A histidine in a loop just beyond a helix is the most distinctive residue of this site, a polar ring among largely hydrophobic neighbours. It belongs to the target, a putative quinol monooxygenase from Bacteroidota, and the binder is an antibody Fv. All structures are models, and computation alone decides whether a mutation strengthens, weakens or maintains binding.

Target sequence: MNINLTAIIKSTEGNSDAMKALLLELLADSRKESACIQYDLHQDRENRNVFLFHEIWENQEGLDLHNSQPHIARFVSESVHIIDGPVIIHNTEKLA

Starting design: VH: QVQLVESGGGVVQPGRSLRLSCAASGFTFSDAAMHWVRQAPGKGLEWVAVIEPQFGFKSYIESVKGRFTISRDNSKNTLYLQMNSLRVEDTAVYYCALTRKHDGKFYFNWGQGTLVTVSS VL: DVVMTQSPLSLAVTLGQPASISCRSTQSLVTSFGNRMLNWFQQRPGQSPRRLIYKASERASGVPDRFSGSESGTDFTLKISRVEAEDVGLYYCMQDRVFPHTFGQGTKVEIK

A model of the two together, with the target as the first chain:
């Protein structure tokens, strides 16, 4: 059963361009994973520090592997001084 | 006021298991990255493991991979370290530590440590 | 793993005199955004460590201004402008640029 996620990432004030660059790198590497069905990045039009990933993963095993990948480790390390709070994740049931 | 209190240390034989706990208070636990750092008697500091709030990412030093498991229970504000297949070289004071950002400031707080002694 | 090498490993200083501790990394600790991911910690005798410096040169909250950090490439320096009795203890650098995070060997600072 596919896993549907929305992840919300917020940059600190003045760091939205830096965060965008980092998230685009993460997107490129994540899309190479065989279990990745969808990995799309959006930026809020009004609050430019807010970013959203809309993700679909083949199964929980694929998502677990994704969360242990070197590109996740790099994002965690690189983003520490520009991220505003934790990544907020909604694990959703697809209704339609 | 941030507090980190470790417990669960003790004397155990090689090959046995031990579970460390770290009770946290005075901050939003779910926002923090939580670490275990150890210090063998008379030796330097060694970072052991982290569990990140981002994606639940975990990382370990090589010497403990497959034997130690870091975990957290955000509902209980508690960090854990499950230590299996203990070796004499795991003997150390184990510190719980946190890193977090709050209001533009970066924090690094330490507990007082709990002693784990692995000996025959 | 990134190896952090401290020097000296032991340092005896006269009260009120400066002290300097070096730390070298086997690789760059600079992020794509220019942050230097290097920390300095102090561990007084019988106590838990506390952070003095992060980002190679930023003083942590509550740390006296006699402590400063600097860097050149992969070389990092902690300076104490005037050593006080309370500065006795162990000092460690630590990189948090890549996992696993790694400490230097430590430098023992004593008053002579």
């Amino acid at each position: 059963m596919n896993i549907n996620l929305t992840a919300i990432i917020k940059s600190t004030e003045g760091n939205s361009d830096a965060m965008k660059a980092l998230l685009l790198e993460l997107l490129a590497d994540s899309r190479k994973e065989s279990a990745c069905i969808q990995y799309d990045l959006h930026q809020d039009r009004e609050n430019r520090n807010v970013f959203l990933f809309h993700e679909i993963w083949e199964n929980q095993e694929g998502l677990d592997l994704h969360n242990s990948q070197p590109h996740i480790a790099r994002f965690v390390s690189e983003s520490v001084h520009i991220i505003d709070g934790p990544v907020i994740i909604h694990n959703t049931e697809k209704l339609a | 006021q941030v507090q980190l209190v470790e417990s669960g240390g003790g004397v155990v034989q090689p090959g046995r298991s031990l579970r460390l706990s770290c009770a946290a208070s005075g901050f939003t636990f779910s926002d923090a990255a939580m670490h275990w750092v150890r210090q063998a008697p008379g030796k330097g500091l060694e970072w052991v493991a982290v569990i990140e709030p981002q994606f639940g990412f975990k990382s370990y030093i090589e010497s403990v991979k497959g034997r130690f498991t870091i975990s957290r229970d955000n509902s209980k504000n508690t960090l854990y370290l499950q230590m299996n297949s203990l070796r004499v070289e795991d003997t150390a004071v184990y510190y719980c530590a946190l890193t977090r950002k709050h209001d533009g400031k970066f924090y690094f707080n330490w507990g007082q440590g709990t002693l784990v002694t692995v000996s025959s | 793993d990134v190896v952090m090498t401290q020097s000296p490993l032991s340092l005896a200083v006269t009260l009120g005199q400066p002290a300097s501790i070096s730390c070298r990394s086997t690789q760059s600790l600079v992020t794509s955004f220019g942050n230097r991911m290097l920390n300095w910690f102090q561990q007084r005798p019988g106590q838990s460590p506390r952070r003095l410096i992060y980002k190679a040169s930023e003083r942590a909250s509550g740390v006296p201004d006699r402590f400063s950090g600097s860097e050149s490439g992969t070389d990092f320096t902690l300076k104490i402008s005037r050593v006080e009795a309370e500065d006795v203890g162990l000092y460690y650098c630590m990189q948090d640029r890549v996992f696993p995070h790694t400490f230097g060997q430590g430098t023992k600072v004593e008053i002579k």

Numbering is sequential along each chain. Binder residues are marked VH or VL, and each round mutates the incumbent, the best design so far.

## Round 1

VH E52Y + VL N35S alters a glutamate lying against target V76 and an asparagine against target H81. Computed against the starting design, the pair is positive for binding and becomes the incumbent. VH Y52 still packs on target V76, VL S35 adds a hydrogen bond to target H81, and VL F99 now reaches target A73. A ring plausibly suits valine better than a carboxylate does, but either mutation could account for the gain.

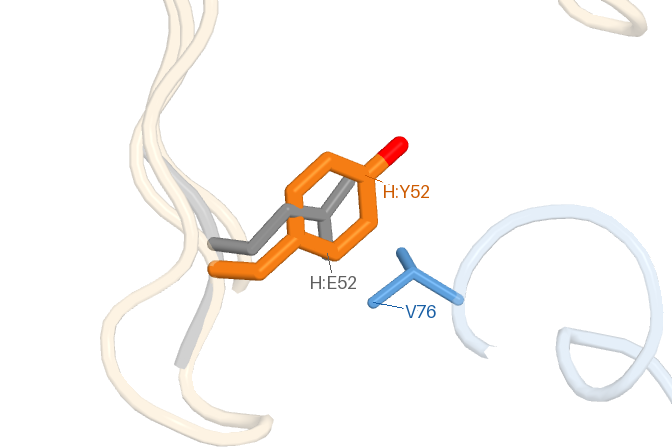
VH E52Y beside target V76, with the old side chain gray, the new one orange and the target blue. Dashes in these pictures mark polar contacts in a single prediction; the text follows the consensus of the predictions, so the two can differ.

## Round 2

VL K55T shortens a lysine that rests on target H81. The binder is predicted to bind as before, and the incumbent stays. Threonine only grazes the histidine, while VH K101 gains a hydrogen bond to its backbone. The lysine contact may be minor, or its loss may be compensated.

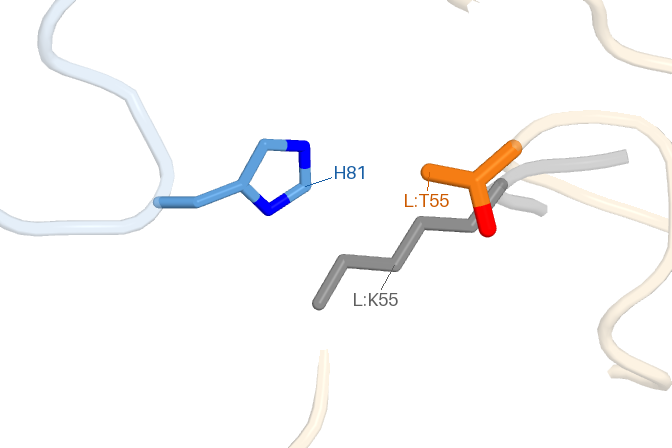
VL K55T beside target H81.

## Round 3

VH D31A + VH Y52K + VH F106P + VL F99Y changes residues touching target P86, V76, H81 and A73, respectively. Predicted binding is greatly diminished, and the mutant is dropped. No reliable complex emerges, so contacts cannot identify the cause. Removing two interface rings and placing proline in CDR-H3 are plausible liabilities.

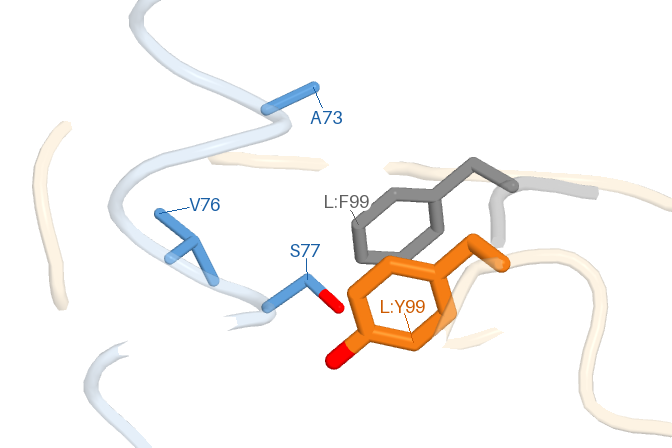
VL F99Y with target A73, V76 and S77.

## Round 4

VH F57M replaces a ring that covers target I72, A73 and V76 on the helix. The model marks it as affinity-reducing, so phenylalanine stays. Methionine touches the same residues, and contacts alone do not explain the loss. A flat, rigid ring may cover this surface better than a flexible chain.

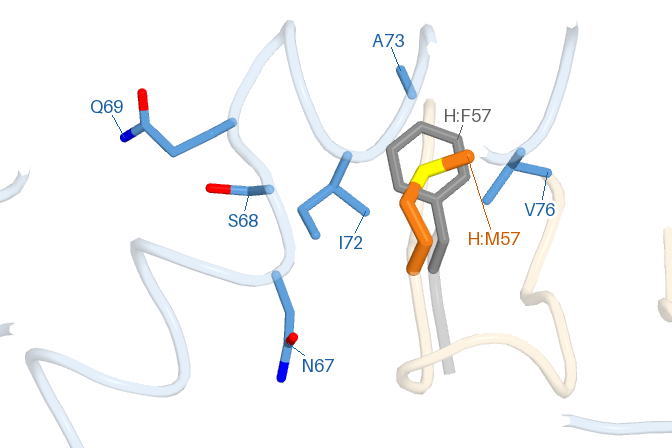
VH F57M with target I72, A73 and V76.

## Round 5

In VH D31S + VH Q54N + VH D103N + VL H101Q, the first original residue touches target P86, the second touches target I83 and V87, and the others have no persistent contact. Predicted binding is sharply down, and the set is discarded. VH N54 keeps target V87 but loses I83, while the other positions keep their contact patterns. The shorter reach of asparagine is a possible cause, though it is not tested alone.

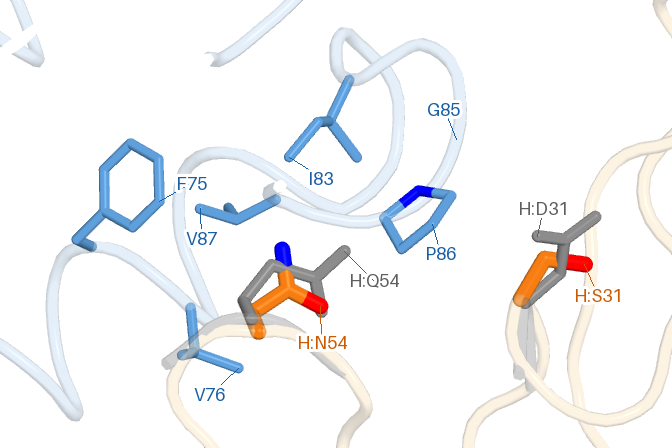
VH Q54N + VH D31S with target I83, G85, P86 and V87.

## Round 6

VH D31Y + VH P53F + VH F57L + VL S32R changes two neighbours of target P86, the ring on the helix, and a serine hydrogen-bonded to target E78. The computed effect is strongly negative for binding, and the incumbent stands. VH Y31 keeps target P86, but VH F53 scarcely meets it. VH L57 loses target I72, VH Q54 loses target I83, and VL R97 loses a hydrogen bond to target S77. VL R32 forms salt bridges with target E25 and E78, which apparently cannot offset the disruption.

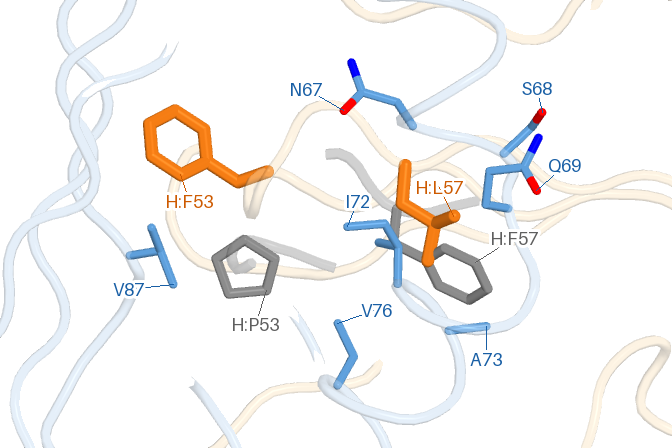
VH F57L + VH P53F with target I72, A73, V76 and V87.

## Round 7

VL F99T removes a ring that sits on target A73. The binder is expected to bind less readily, so the mutation is not kept. Threonine makes no lasting contact, and VH F57 gives up target V76 for S68. The VL ring probably both covers the helix and helps position its VH neighbour.

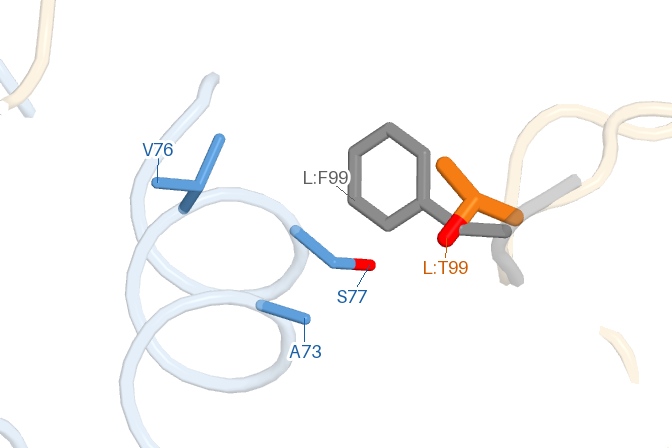
VL F99T with target A73, V76 and S77.

## Round 8

VH F57W + VL T31Y enlarges the ring on target I72, A73 and V76, along with a threonine that brushes target S77 and E78. Modelled binding is severely diminished, and neither mutation is retained. The complex cannot be placed with confidence. Crowding at either position is conceivable, but there are no contacts to confirm it.

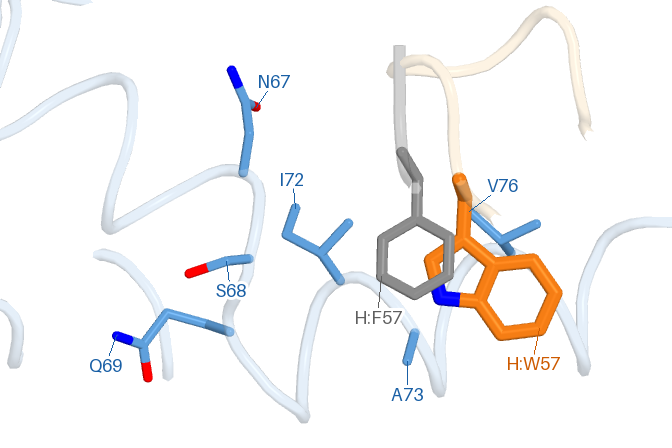
VH F57W with target I72, A73 and V76.

## Round 9

VH K101Y + VL F33N replaces a lysine in marginal contact with target T12, H81 and I83, and a phenylalanine packed on target A18, L22 and I82. The pair is predicted to be affinity-neutral and is not adopted. VH Y101 packs on target T12 and D84, whereas VL N33 retains only target A18. Nearby, VL T31 and M37 gain packing and VL R97 loses a hydrogen bond. Gains and losses may cancel.

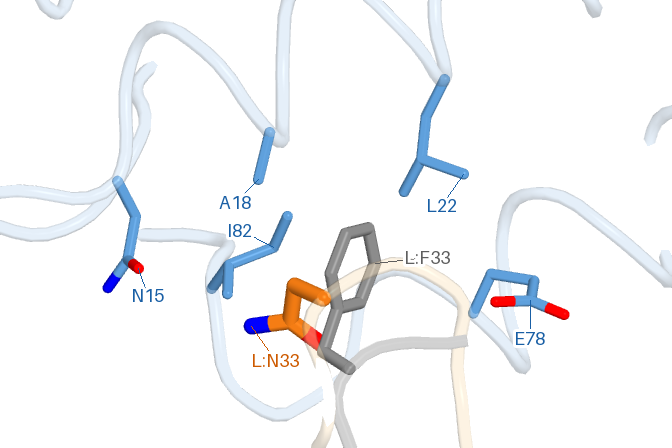
VL F33N with target A18, L22 and I82.

## Round 10

VH K101R changes the same loosely engaged lysine on its own. Predicted binding is up, and this design becomes the incumbent. Arginine packs on target T12 and forms a salt bridge with target D84. Its longer reach and broad charged group probably bridge a gap that lysine spans poorly.

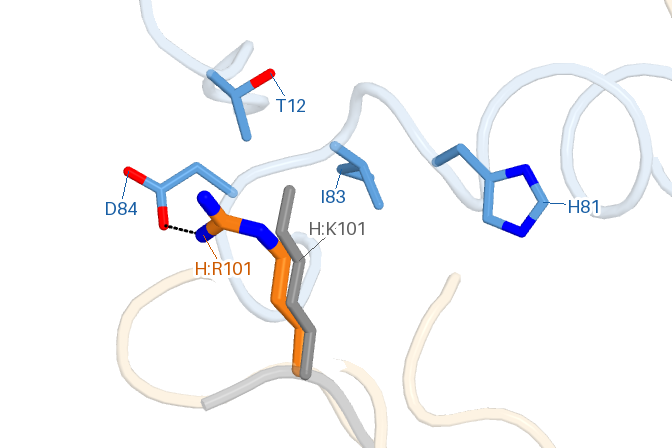
VH K101R with target T12, H81, I83 and D84.

## Round 11

VH F55M replaces a ring seated among target I72, F75 and V87. Against the incumbent, the calculation is strongly negative for binding, and phenylalanine is retained. Methionine holds only target I72, and VH Q54 loses its hydrogen bond to the backbone of target G85. The ring likely fills this hydrophobic patch and steadies CDR-H2.

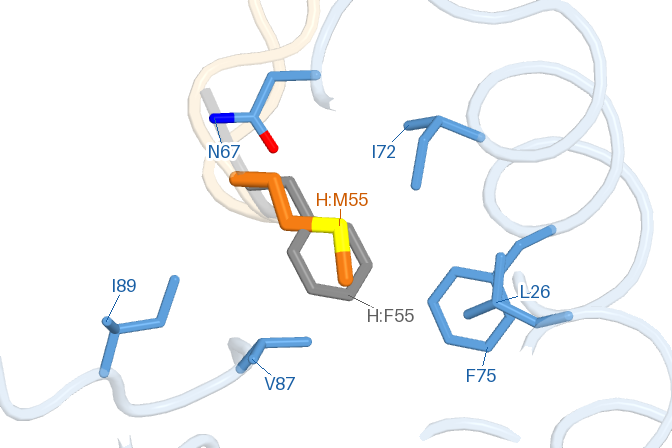
VH F55M with target I72, F75 and V87.

## Round 12

VL S32T adds a methyl group to the serine that hydrogen-bonds to target E78. The binder is expected to bind about as readily, so serine stays. Threonine preserves both the backbone and side-chain hydrogen bonding, suggesting that either small hydroxyl residue serves.

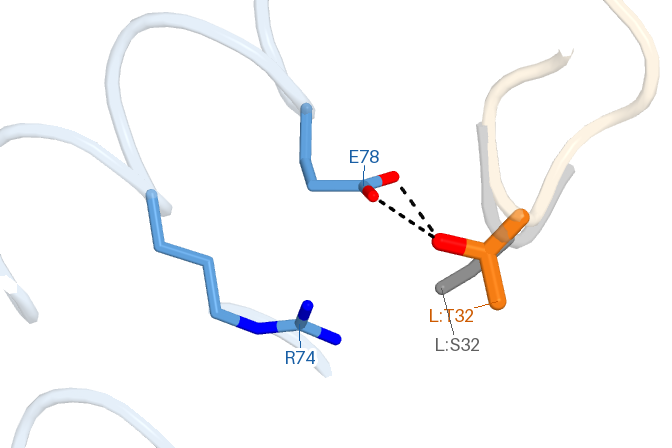
VL S32T with target R74 and E78.

## Round 13

VL S35F + VL R97H replaces a serine now only skimming target H81, and an arginine that hydrogen-bonds to target S77 and forms a salt bridge with target E78. Predicted binding is preserved, and the incumbent is unchanged. VL F35 packs on target H81 and I82, and neighbouring residues add packing on target V80 and H81. VL H97 keeps only the backbone hydrogen bond to target S77, and VH R101 loses its salt bridge. Added packing may balance the lost polar contacts.

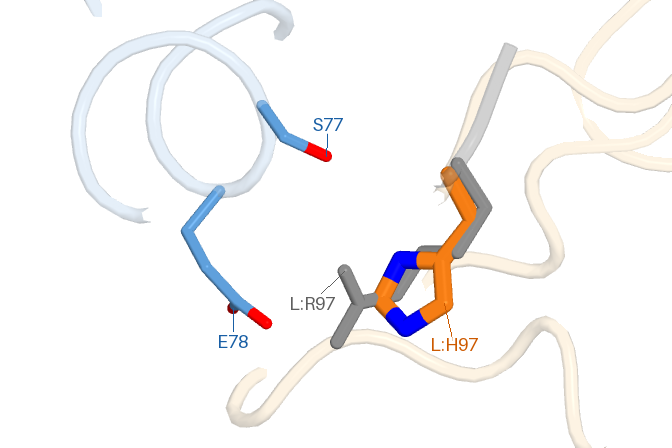
VL R97H with target S77 and E78.

## Round 14

VL F33L + VL S35F + VL A60S + VL R97H repeats the previous pair and also changes the ring on target A18, L22 and I82 and an alanine with no regular target contact. The set is computed to be affinity-enhancing and becomes the incumbent. VL L33 keeps the ring's partners, VL F35 again covers target H81 and I82, and framework residue VL Y54 joins in on target H81. Both salt bridges are again absent.

Comparison with round 13 points to VL F33L, VL A60S or both. Since VL S60 makes no stable contact, a better fit of leucine beside VL F35 is the likelier, though unproven, explanation.

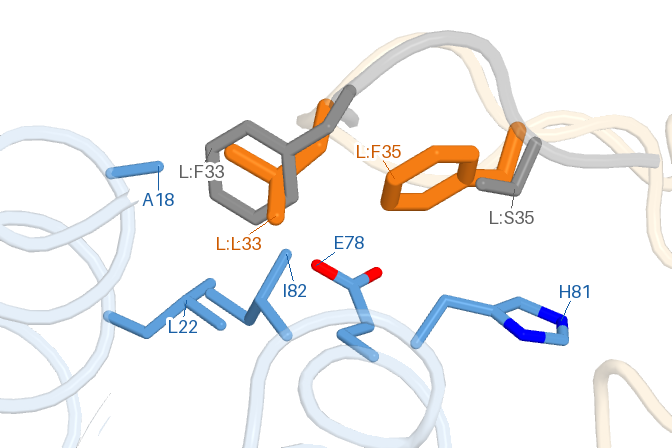
VL F33L + VL S35F with target A18, L22, H81 and I82.

## Round 15

VH P53A + VL L33F + VL Y54V + VL F99V changes residues touching, in order, target P86, the A18/L22/I82 patch, H81 and A73. Predicted binding is far down, and the incumbent remains. No dependable pose is available to explain this. Loss of the VL F99 ring may contribute, as round 7 suggests.

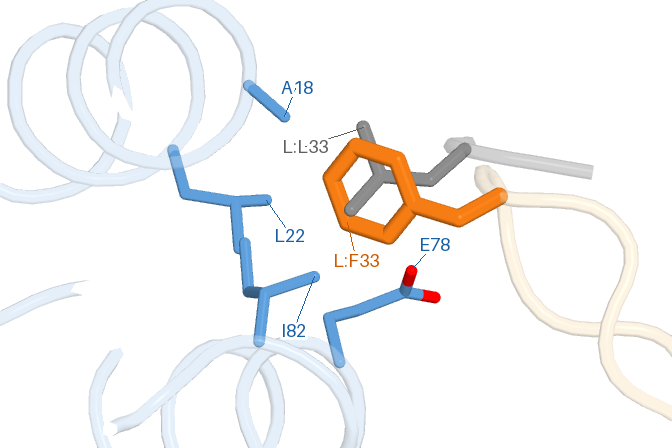
VL L33F with target A18, L22 and I82.

## Final design and target preferences

The best design comes from round 14 and carries VH E52Y + VH K101R + VL F33L + VL S35F + VL A60S + VL R97H. It is predicted to bind far better than the start, with a confidently modelled interface.

Final design: VH: QVQLVESGGGVVQPGRSLRLSCAASGFTFSDAAMHWVRQAPGKGLEWVAVIYPQFGFKSYIESVKGRFTISRDNSKNTLYLQMNSLRVEDTAVYYCALTRRHDGKFYFNWGQGTLVTVSS VL: DVVMTQSPLSLAVTLGQPASISCRSTQSLVTSLGFRMLNWFQQRPGQSPRRLIYKASERSSGVPDRFSGSESGTDFTLKISRVEAEDVGLYYCMQDHVFPHTFGQGTKVEIK

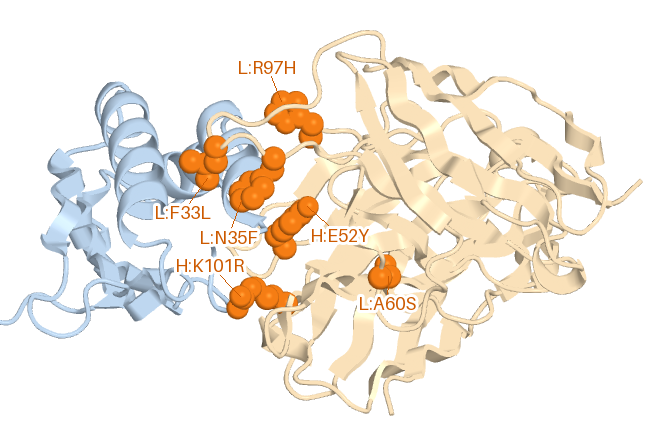
The final complex, with the target pale blue, the binder pale orange and side chains that differ from the start as orange spheres.

The predictions favor phenylalanine at VH 55, against target L26, I72, F75 and V87, and at VH 57 and VL 99, along the helix face of target I72, A73 and V76. They also favor arginine over lysine at VH 101, near target T12, although its salt bridge does not persist in the final model.

With less direct support, they favor tyrosine at VH 52, leucine at VL 33 and aromatic packing around target H81 from VH F106, VL F35 and VL Y54. Serine or threonine at VL 32 suits target E78, and VH Q54 reaches the backbone of target G85.

The clearest changes to avoid are methionine at VH 55 or 57 and threonine at VL 99. Across these rounds, predicted binding appears to depend more on well-fitted hydrophobic packing than on added salt bridges.